The target is an ABC transporter substrate-binding protein from Comamonadaceae, and the sequence shown may be only one of its domains. Proteins of this family capture small molecules and hand them to a membrane transporter.

Target sequence: MGEAGDGFMGVMPYRYYYDTSAKAPMLEKIRAMRPEYQSTAYTQGFLTAMLFTEAAKRTLDAGKPLDGKNLKAALNSIKDFDTGGLIGVPITIKGNSIPVGRVYRADMKAQKMVAASDWISLDK

The starting design is a minibinder of 63 residues, folded as three helices.

Starting design: SNYSFYYYLLLDYIDFLKEKKEKGELTEDQGKKILKFIAKYLKKFQKKDGSIDEDKLYDDFFN

Every structure and binding outcome described here was computed by a prediction model; none was measured in a laboratory.

In the modelled complex, helix 1 of the binder lay along the target's Y42, G45, F46, A49 and M50. Its D12 paired with the target's R34, and its E19 with the target's K29. Helix 2 covered a greasy stretch including F52, A56, L60 and L71 of the target, while helix 3 reached T48, F52 and N96. Each mutant below was built on the parent sequence, meaning the best design up to that point.

## Mutant 1

This mutant combined D12→S/Y13→D/F16→I/E19→Q, all on helix 1. It was strongly disfavored by the calculation, and the starting design remained the parent sequence. D12 had formed a salt bridge with the target's R34 and a hydrogen bond to Y42; S12 kept only a contact with F46. D13 lost the tyrosine's hydrogen bond to T53, I16 no longer reached M26, and Q19 touched K29 without a salt bridge. The loss of negative charge opposite R34 and K29 probably hurt, but four changes came together.

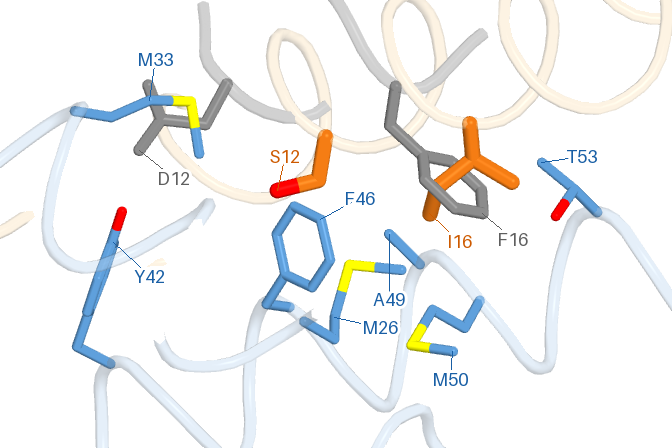
D12→S and F16→I, with the old side chains gray, the new ones orange and target residues, including M33, Y42, F46 and M50, blue. These views use one predicted model apiece and draw its polar contacts as dashes; some don't hold up in repeat predictions, and the text doesn't count them.

## Mutant 2

The single change here was F37→L, on helix 2. The modelled interface improved, so L37 was carried forward. F37 had touched the target's F52, L66 and L71, whereas L37 kept only L71. On helix 1, Y13 gained contacts with F46 and M50 and a hydrogen bond to the backbone of A49, while F16 let go of M50 and T53. A smaller greasy side chain may simply suit this patch better than a bulky aromatic one.

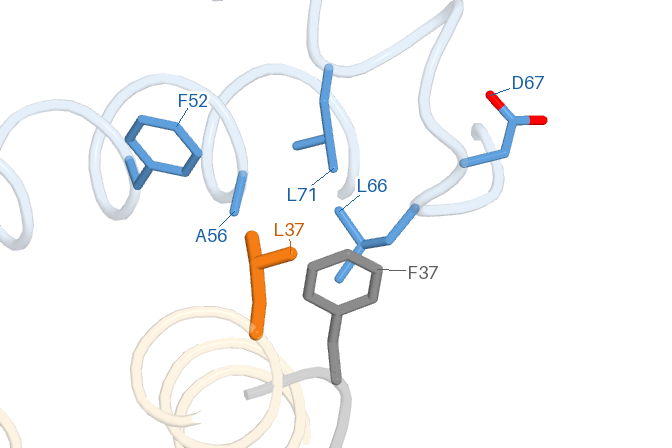
F37→L beside the target's F52, A56, L66, D67 and L71.

## Mutant 3

S51→T changed one residue in the loop before helix 3. Predicted binding was essentially unchanged, and the parent sequence stayed as it was. Both side chains rested against the target's A41, and the binder's F62 gained a contact with G95. Serine and threonine are both small and carry a hydroxyl, which probably explains the tolerance.

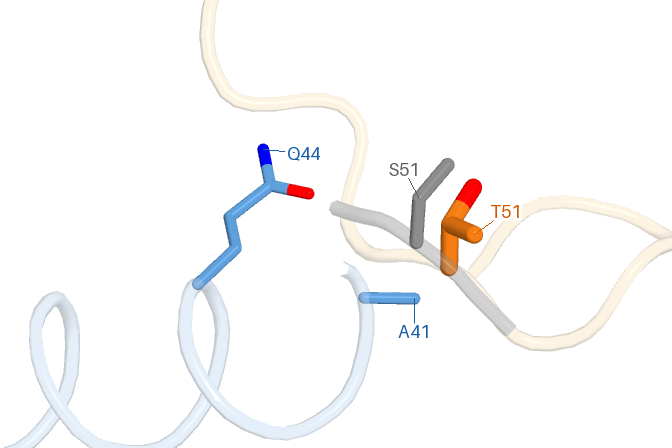
S51→T beside the target's A41 and Q44.

## Mutant 4

E19→Q/Q30→N/F61→Y put one change on each helix. The mutant was expected to be a much weaker binder and was not carried forward. In the parent, E19 held a salt bridge with the target's K29, Q30 met K57 and L60 and hydrogen-bonded to D61, and F61 lay against F52, L71, K72 and L75. The model could not place the mutant reliably, so its new contacts cannot be read. Glutamine has no charge to offer K29, a plausible part of the loss.

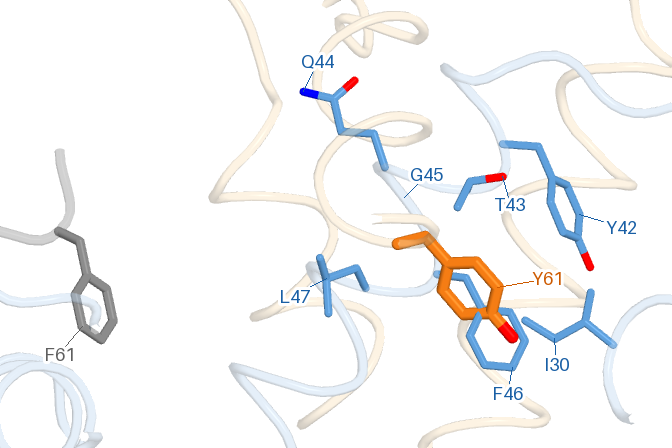
F61→Y, with the mutant laid onto the earlier pose, near the target's Y42, Q44, G45 and F46.

## Mutant 5

E19→A/K33→R/Y41→K/L57→E was predicted to destabilize the complex severely, leaving the parent sequence in place. A19 lost the salt bridge with the target's K29. On helix 2, R33 grazed L60 and L66 much as lysine had, and K41 still touched F52. On helix 3, L57 had covered F52, but E57 turned up against N96 instead. A charged side chain is a poor replacement for a greasy one beside F52, though the changes cannot be separated.

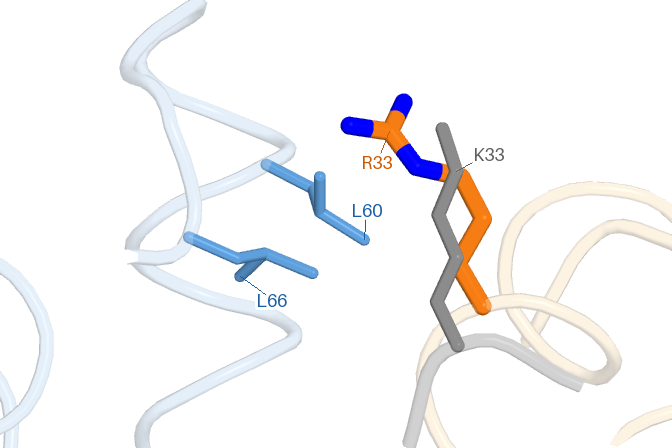
K33→R beside the target's L60 and L66.

## Mutant 6

L11→K/L37→F/F62→N reversed the earlier change at position 37 and added two others. The calculation disfavored it clearly, and the parent sequence kept L37. F37 regained the target's F52 and L66, yet the binder settled differently: Y13 lost F46 and its hydrogen bond to the backbone of A49. K11 only grazed R34, and N62 lost the contacts F62 had made with K72 and N76. The result fits the idea that phenylalanine is too bulky at 37, without proving it.

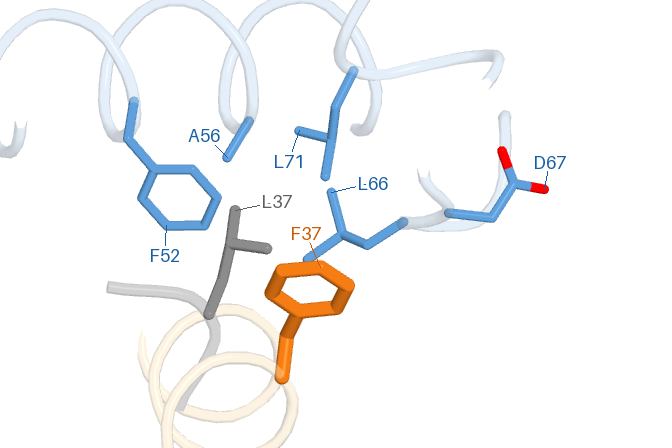
L37→F beside the target's F52, A56, L66, D67 and L71.

## Mutant 7

With L9→Q/L57→Y/Y58→I, predicted binding was greatly reduced, so none of the changes was kept. L9, on helix 1, had nestled against the target's Y42, G45 and F46. Q9 held on to Y42, with a hydrogen bond to its backbone, but lost the other two. On helix 3, Y57 no longer met F52, and I58 lost the tyrosine's slight contact with L75 and I93. Polar glutamine is probably a poorer partner than leucine for F46.

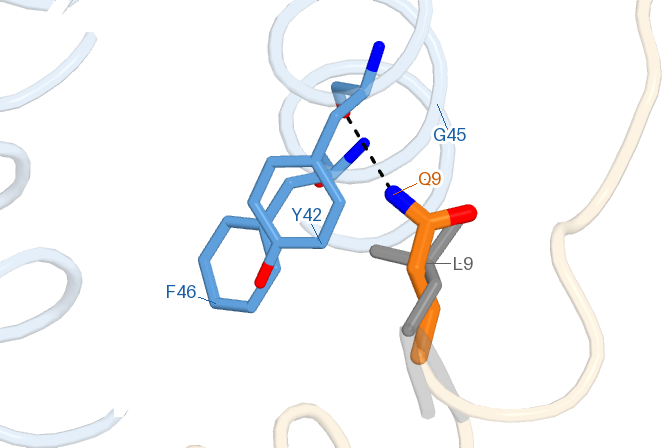
L9→Q beside the target's Y42, G45 and F46.

## Mutant 8

L9→R/F16→L/I52→W/E54→D was expected to bind far more weakly than the parent sequence, which was retained. In that parent, L9 met the target's Y42, G45 and F46, and F16 met M26 and F46. I52, in a loop, hydrogen-bonded to Q44 through its backbone, and E54, on helix 3, hydrogen-bonded to Y14 and Q44. No trustworthy placement emerged for the mutant. Putting arginine's charge where leucine met F46 is one likely cost.

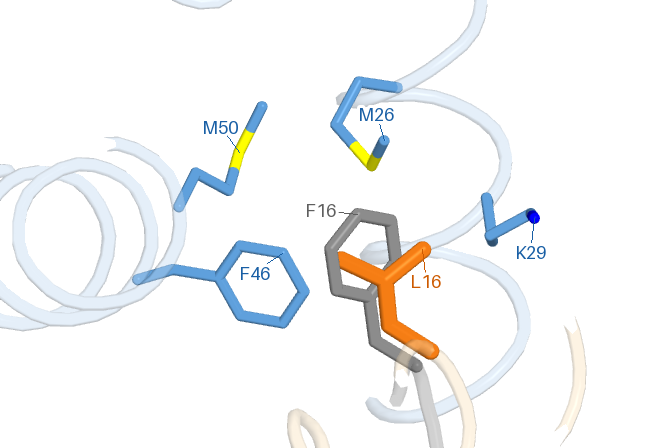
F16→L beside the target's M26, K29, F46 and M50.

## Mutant 9

F5→L/Y13→I/D49→V left predicted binding about where it was, and the parent sequence did not change. L5 kept the target's Y42 but not A41. I13 still touched F46 and A49, but gave up M50 and the tyrosine's hydrogen bonds to T53 and to the backbones of A49 and M50. Residue 49, in a loop, had no lasting target contact either way. Greasy contact at position 13 may have made up for the lost hydrogen bonds.

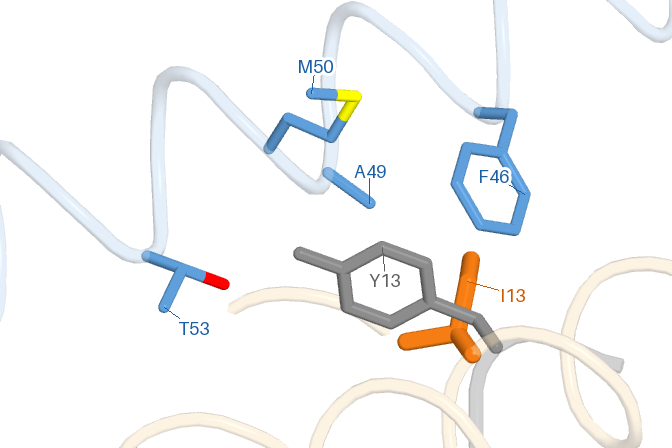
Y13→I beside the target's F46, A49, M50 and T53.

## Mutant 10

F5→M/D15→E/K21→R/L26→I was favored by the calculation and became the new parent sequence. M5 kept the target's A41 and Y42, E15 grazed M33 as aspartate had, and I26, in the loop after helix 1, stayed against K57. R21, like the lysine before it, made no lasting contact. Every change preserved the charge or greasy character of its position, but the nearly identical contacts do not explain the gain.

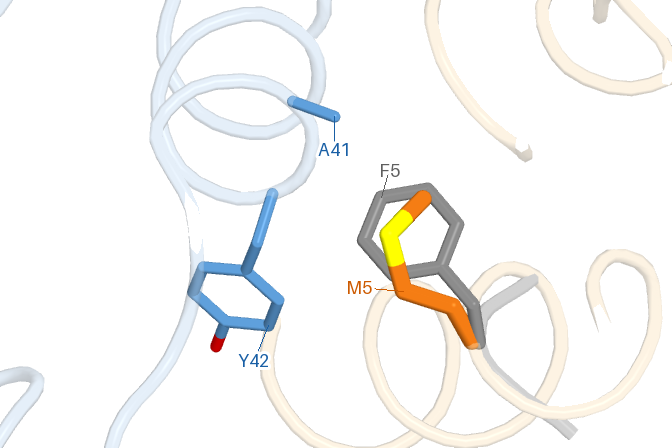
F5→M beside the target's A41 and Y42.

## Mutant 11

In L11→K/I38→A/A39→I, the modelled interface neither improved nor deteriorated appreciably, and the parent sequence stood. A38, on helix 2, touched the target's F52 where I38 had touched A49. Positions 11 and 39 had no lasting target contact before or after, which may be why they tolerated change. Y13 lost F46 and its hydrogen bonds to the backbones of A49 and M50, while D12 gained M33 and F46.

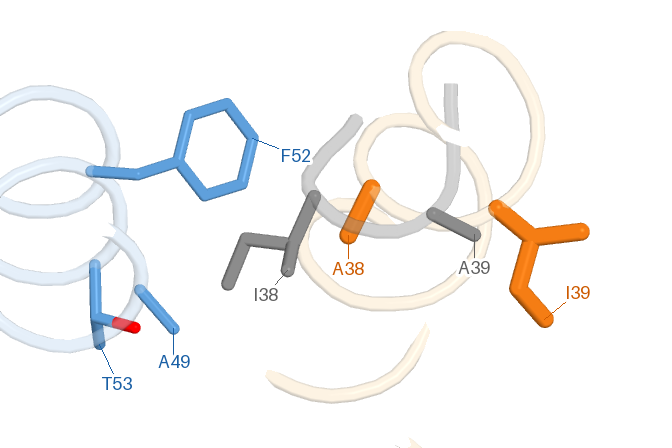
I38→A and A39→I near the target's A49, F52 and T53.

## Mutant 12

D12→Y/I34→W/L57→V was predicted to destabilize the complex strongly, so the parent sequence was kept. There, D12 paired with the target's R34 and hydrogen-bonded to Y42, I34 on helix 2 sat against T53 and A56, and L57 met F52. The mutant's pose was too uncertain to show what replaced these contacts. Tyrosine lacks the negative charge that aspartate offered R34, one likely contributor among three changes.

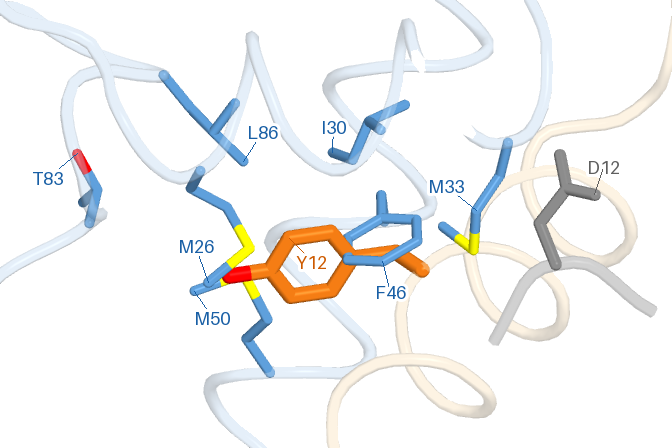
D12→Y, with the mutant laid onto the earlier pose, near the target's M26, M33, F46 and M50.

## Mutant 13

F62→N was tested alone, near the end of helix 3. Predicted binding was unchanged, to within a small margin, and F62 stayed in the parent sequence. The phenylalanine had touched the target's L75, N76 and I93; the asparagine made no lasting contact. E54 also lost its hydrogen bonds to Y14 and Q44, while F16 gained M50. The aromatic contact at 62 therefore seems to have contributed little.

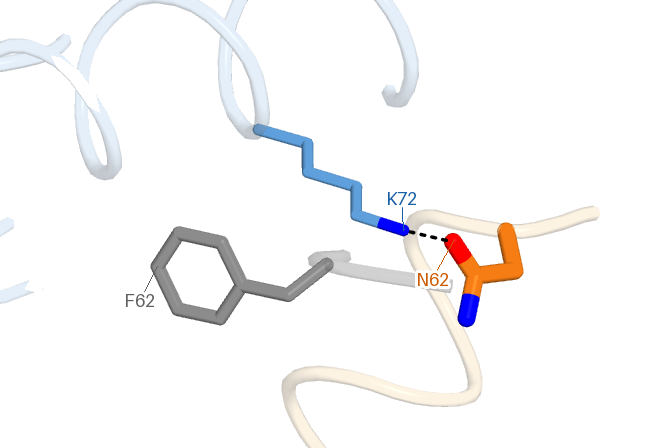
F62→N, with the old binder laid onto the new pose, near the target's K72.

## Mutant 14

K20→N/E25→D/I26→M came out as a much weaker predicted binder, and the parent sequence was unaltered. N20 lost a slight contact with the target's T53. D25, in the loop, formed a hydrogen bond to K57 through its backbone, where E25 had only brushed that residue. M26 held K57 more loosely than I26 had. These modest shifts do not explain so large a drop.

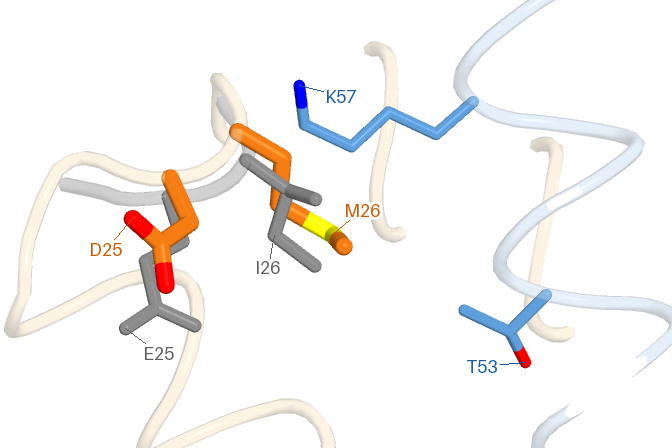
E25→D and I26→M beside the target's T53 and K57.

## Mutant 15

I14→V/F61→L/F62→N was predicted to stabilize the complex, and all three changes entered the parent sequence. L61, on helix 3, kept the target's F52, L71 and K72 and exchanged L75 for G68. N62 touched K72, and V14, like I14, had no lasting contact. Since F62→N had made no difference alone, the gain may owe more to F61→L, where a compact greasy side chain appears sufficient, but I14→V was not isolated.

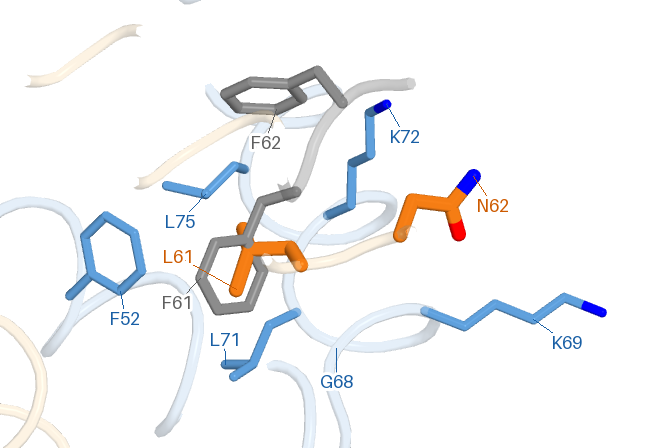
F61→L and F62→N, with the old binder laid onto the new pose, near the target's F52, G68, L71 and K72.

## Mutant 16

I34→G removed a side chain from the middle of helix 2. The modelled interface deteriorated, and I34 was retained. Isoleucine had filled the space beside the target's T53 and A56; glycine merely grazed A56. Q30 gained K57, and K33 and L37 gained L66, but I26 lost K57. With no side chain, glycine probably left the greasy contact unfilled.

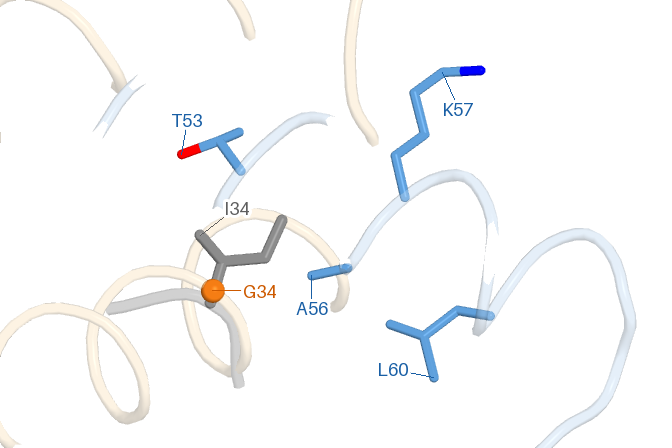
I34→G beside the target's T53, A56, K57 and L60.

## Mutant 17

I34→R tried a long, charged side chain at the same position. The calculation disfavored it heavily, and the parent sequence again kept I34. R34 reached the target's L60 and formed a salt bridge with D61, but left T53 and A56, and the whole binder adopted a different pose. The new charge pairing evidently did not compensate in the model, perhaps because arginine is ill suited to the spot isoleucine had filled.

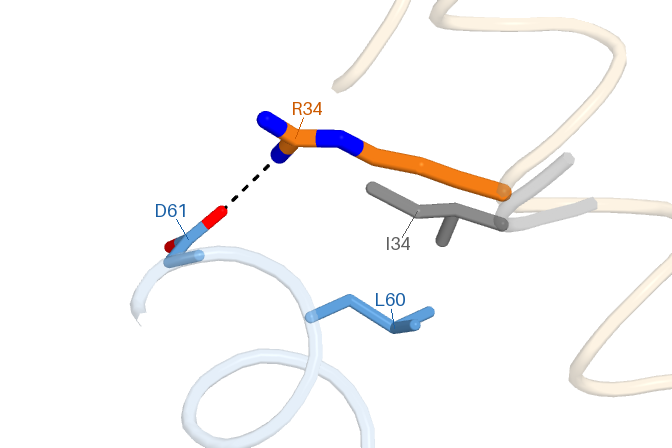
I34→R, with the old binder laid onto the new pose, near the target's L60 and D61.

## Mutant 18

Y8→W/L37→F/E54→W/L61→H produced a severe drop in predicted binding, and nothing was carried forward. W8 kept the target's R34 and Y42 and the hydrogen bond to Q38. F37 touched L66 as well as L71. On helix 3, W54 lost the glutamate's hydrogen bonds to Q44 and T48, and H61 lost F52, G68, L71 and K72. Histidine is more polar than leucine, a likely handicap in that patch, though the shares cannot be divided.

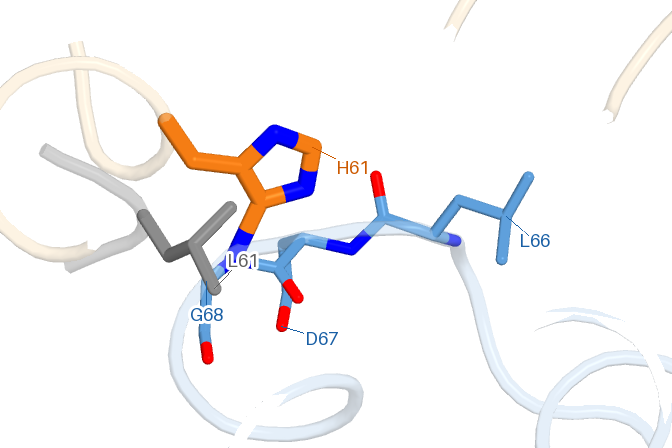
L61→H, with the old binder laid onto the new pose, near the target's L66, D67 and G68.

## Mutant 19

I38→A/S51→T/L61→F was expected to be a weaker binder, by a clear margin, so the parent sequence held. A38 kept the target's F52 but lost A49, and T51 stayed on A41. F61 touched only L75, giving up F52, G68, L71 and K72. Because S51→T alone, and I38→A in other company, had been neutral in earlier parents, suspicion falls on the bulkier side chain at 61.

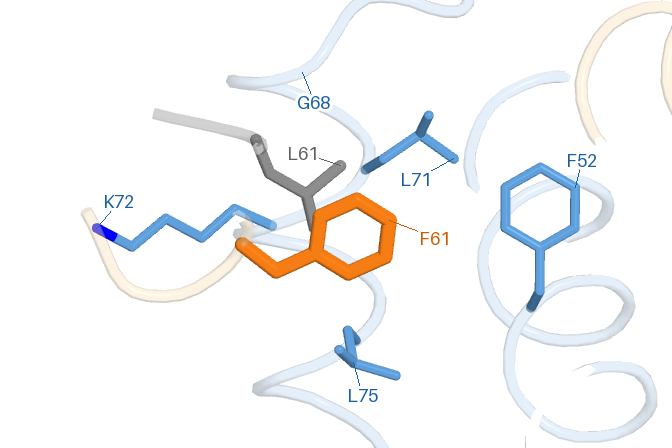
L61→F beside the target's F52, G68, L71, K72 and L75.

## The best design

The best design overall was mutant 15, predicted to be a far stronger binder than the starting design. It carries F5→M/I14→V/D15→E/K21→R/L26→I/F37→L/F61→L/F62→N.

Final design: SNYSMYYYLLLDYVEFLKEKREKGEITEDQGKKILKLIAKYLKKFQKKDGSIDEDKLYDDLNN

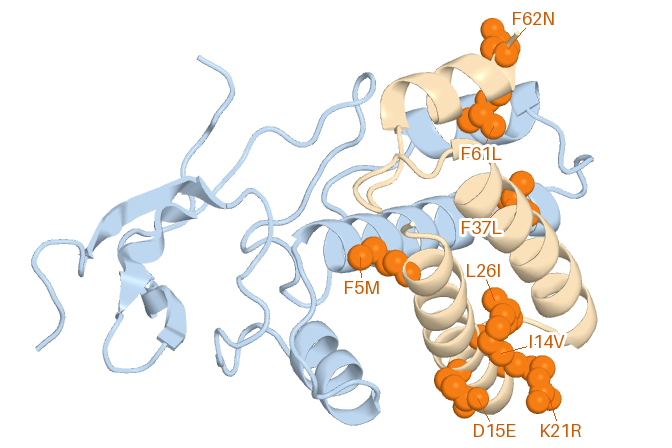
The whole final complex, with the target pale blue, the binder pale orange and the side chains that differ from the start shown as orange spheres.

## What this target wants from a binder

The predictions favor a helix 1 that is greasy where it meets the target's Y42 and F46, and negatively charged where it meets R34 and K29. That means leucine at 9, aspartate at 12 and glutamate at 19. Every replacement tried at these three positions belonged to a strongly disfavored mutant, although always alongside other changes. Position 5 accepted leucine or methionine, and 13 tolerated isoleucine.

On helix 2, the clearest evidence is at 34, where glycine and arginine each failed alone: the target's T53 and A56 call for a medium-sized greasy side chain. Leucine at 37 was favored over phenylalanine in a direct test. On helix 3, leucine at 61 looks better than phenylalanine or histidine against F52 and L71, and leucine at 57 is worth keeping, though neither position was tested alone.

What to avoid, then, is charge or strong polarity in the greasy patches, loss of the acids facing R34 and K29, and extra aromatic bulk at 37 and probably 61. Positions 51 and 62 matter less: each accepted a single change with little predicted effect.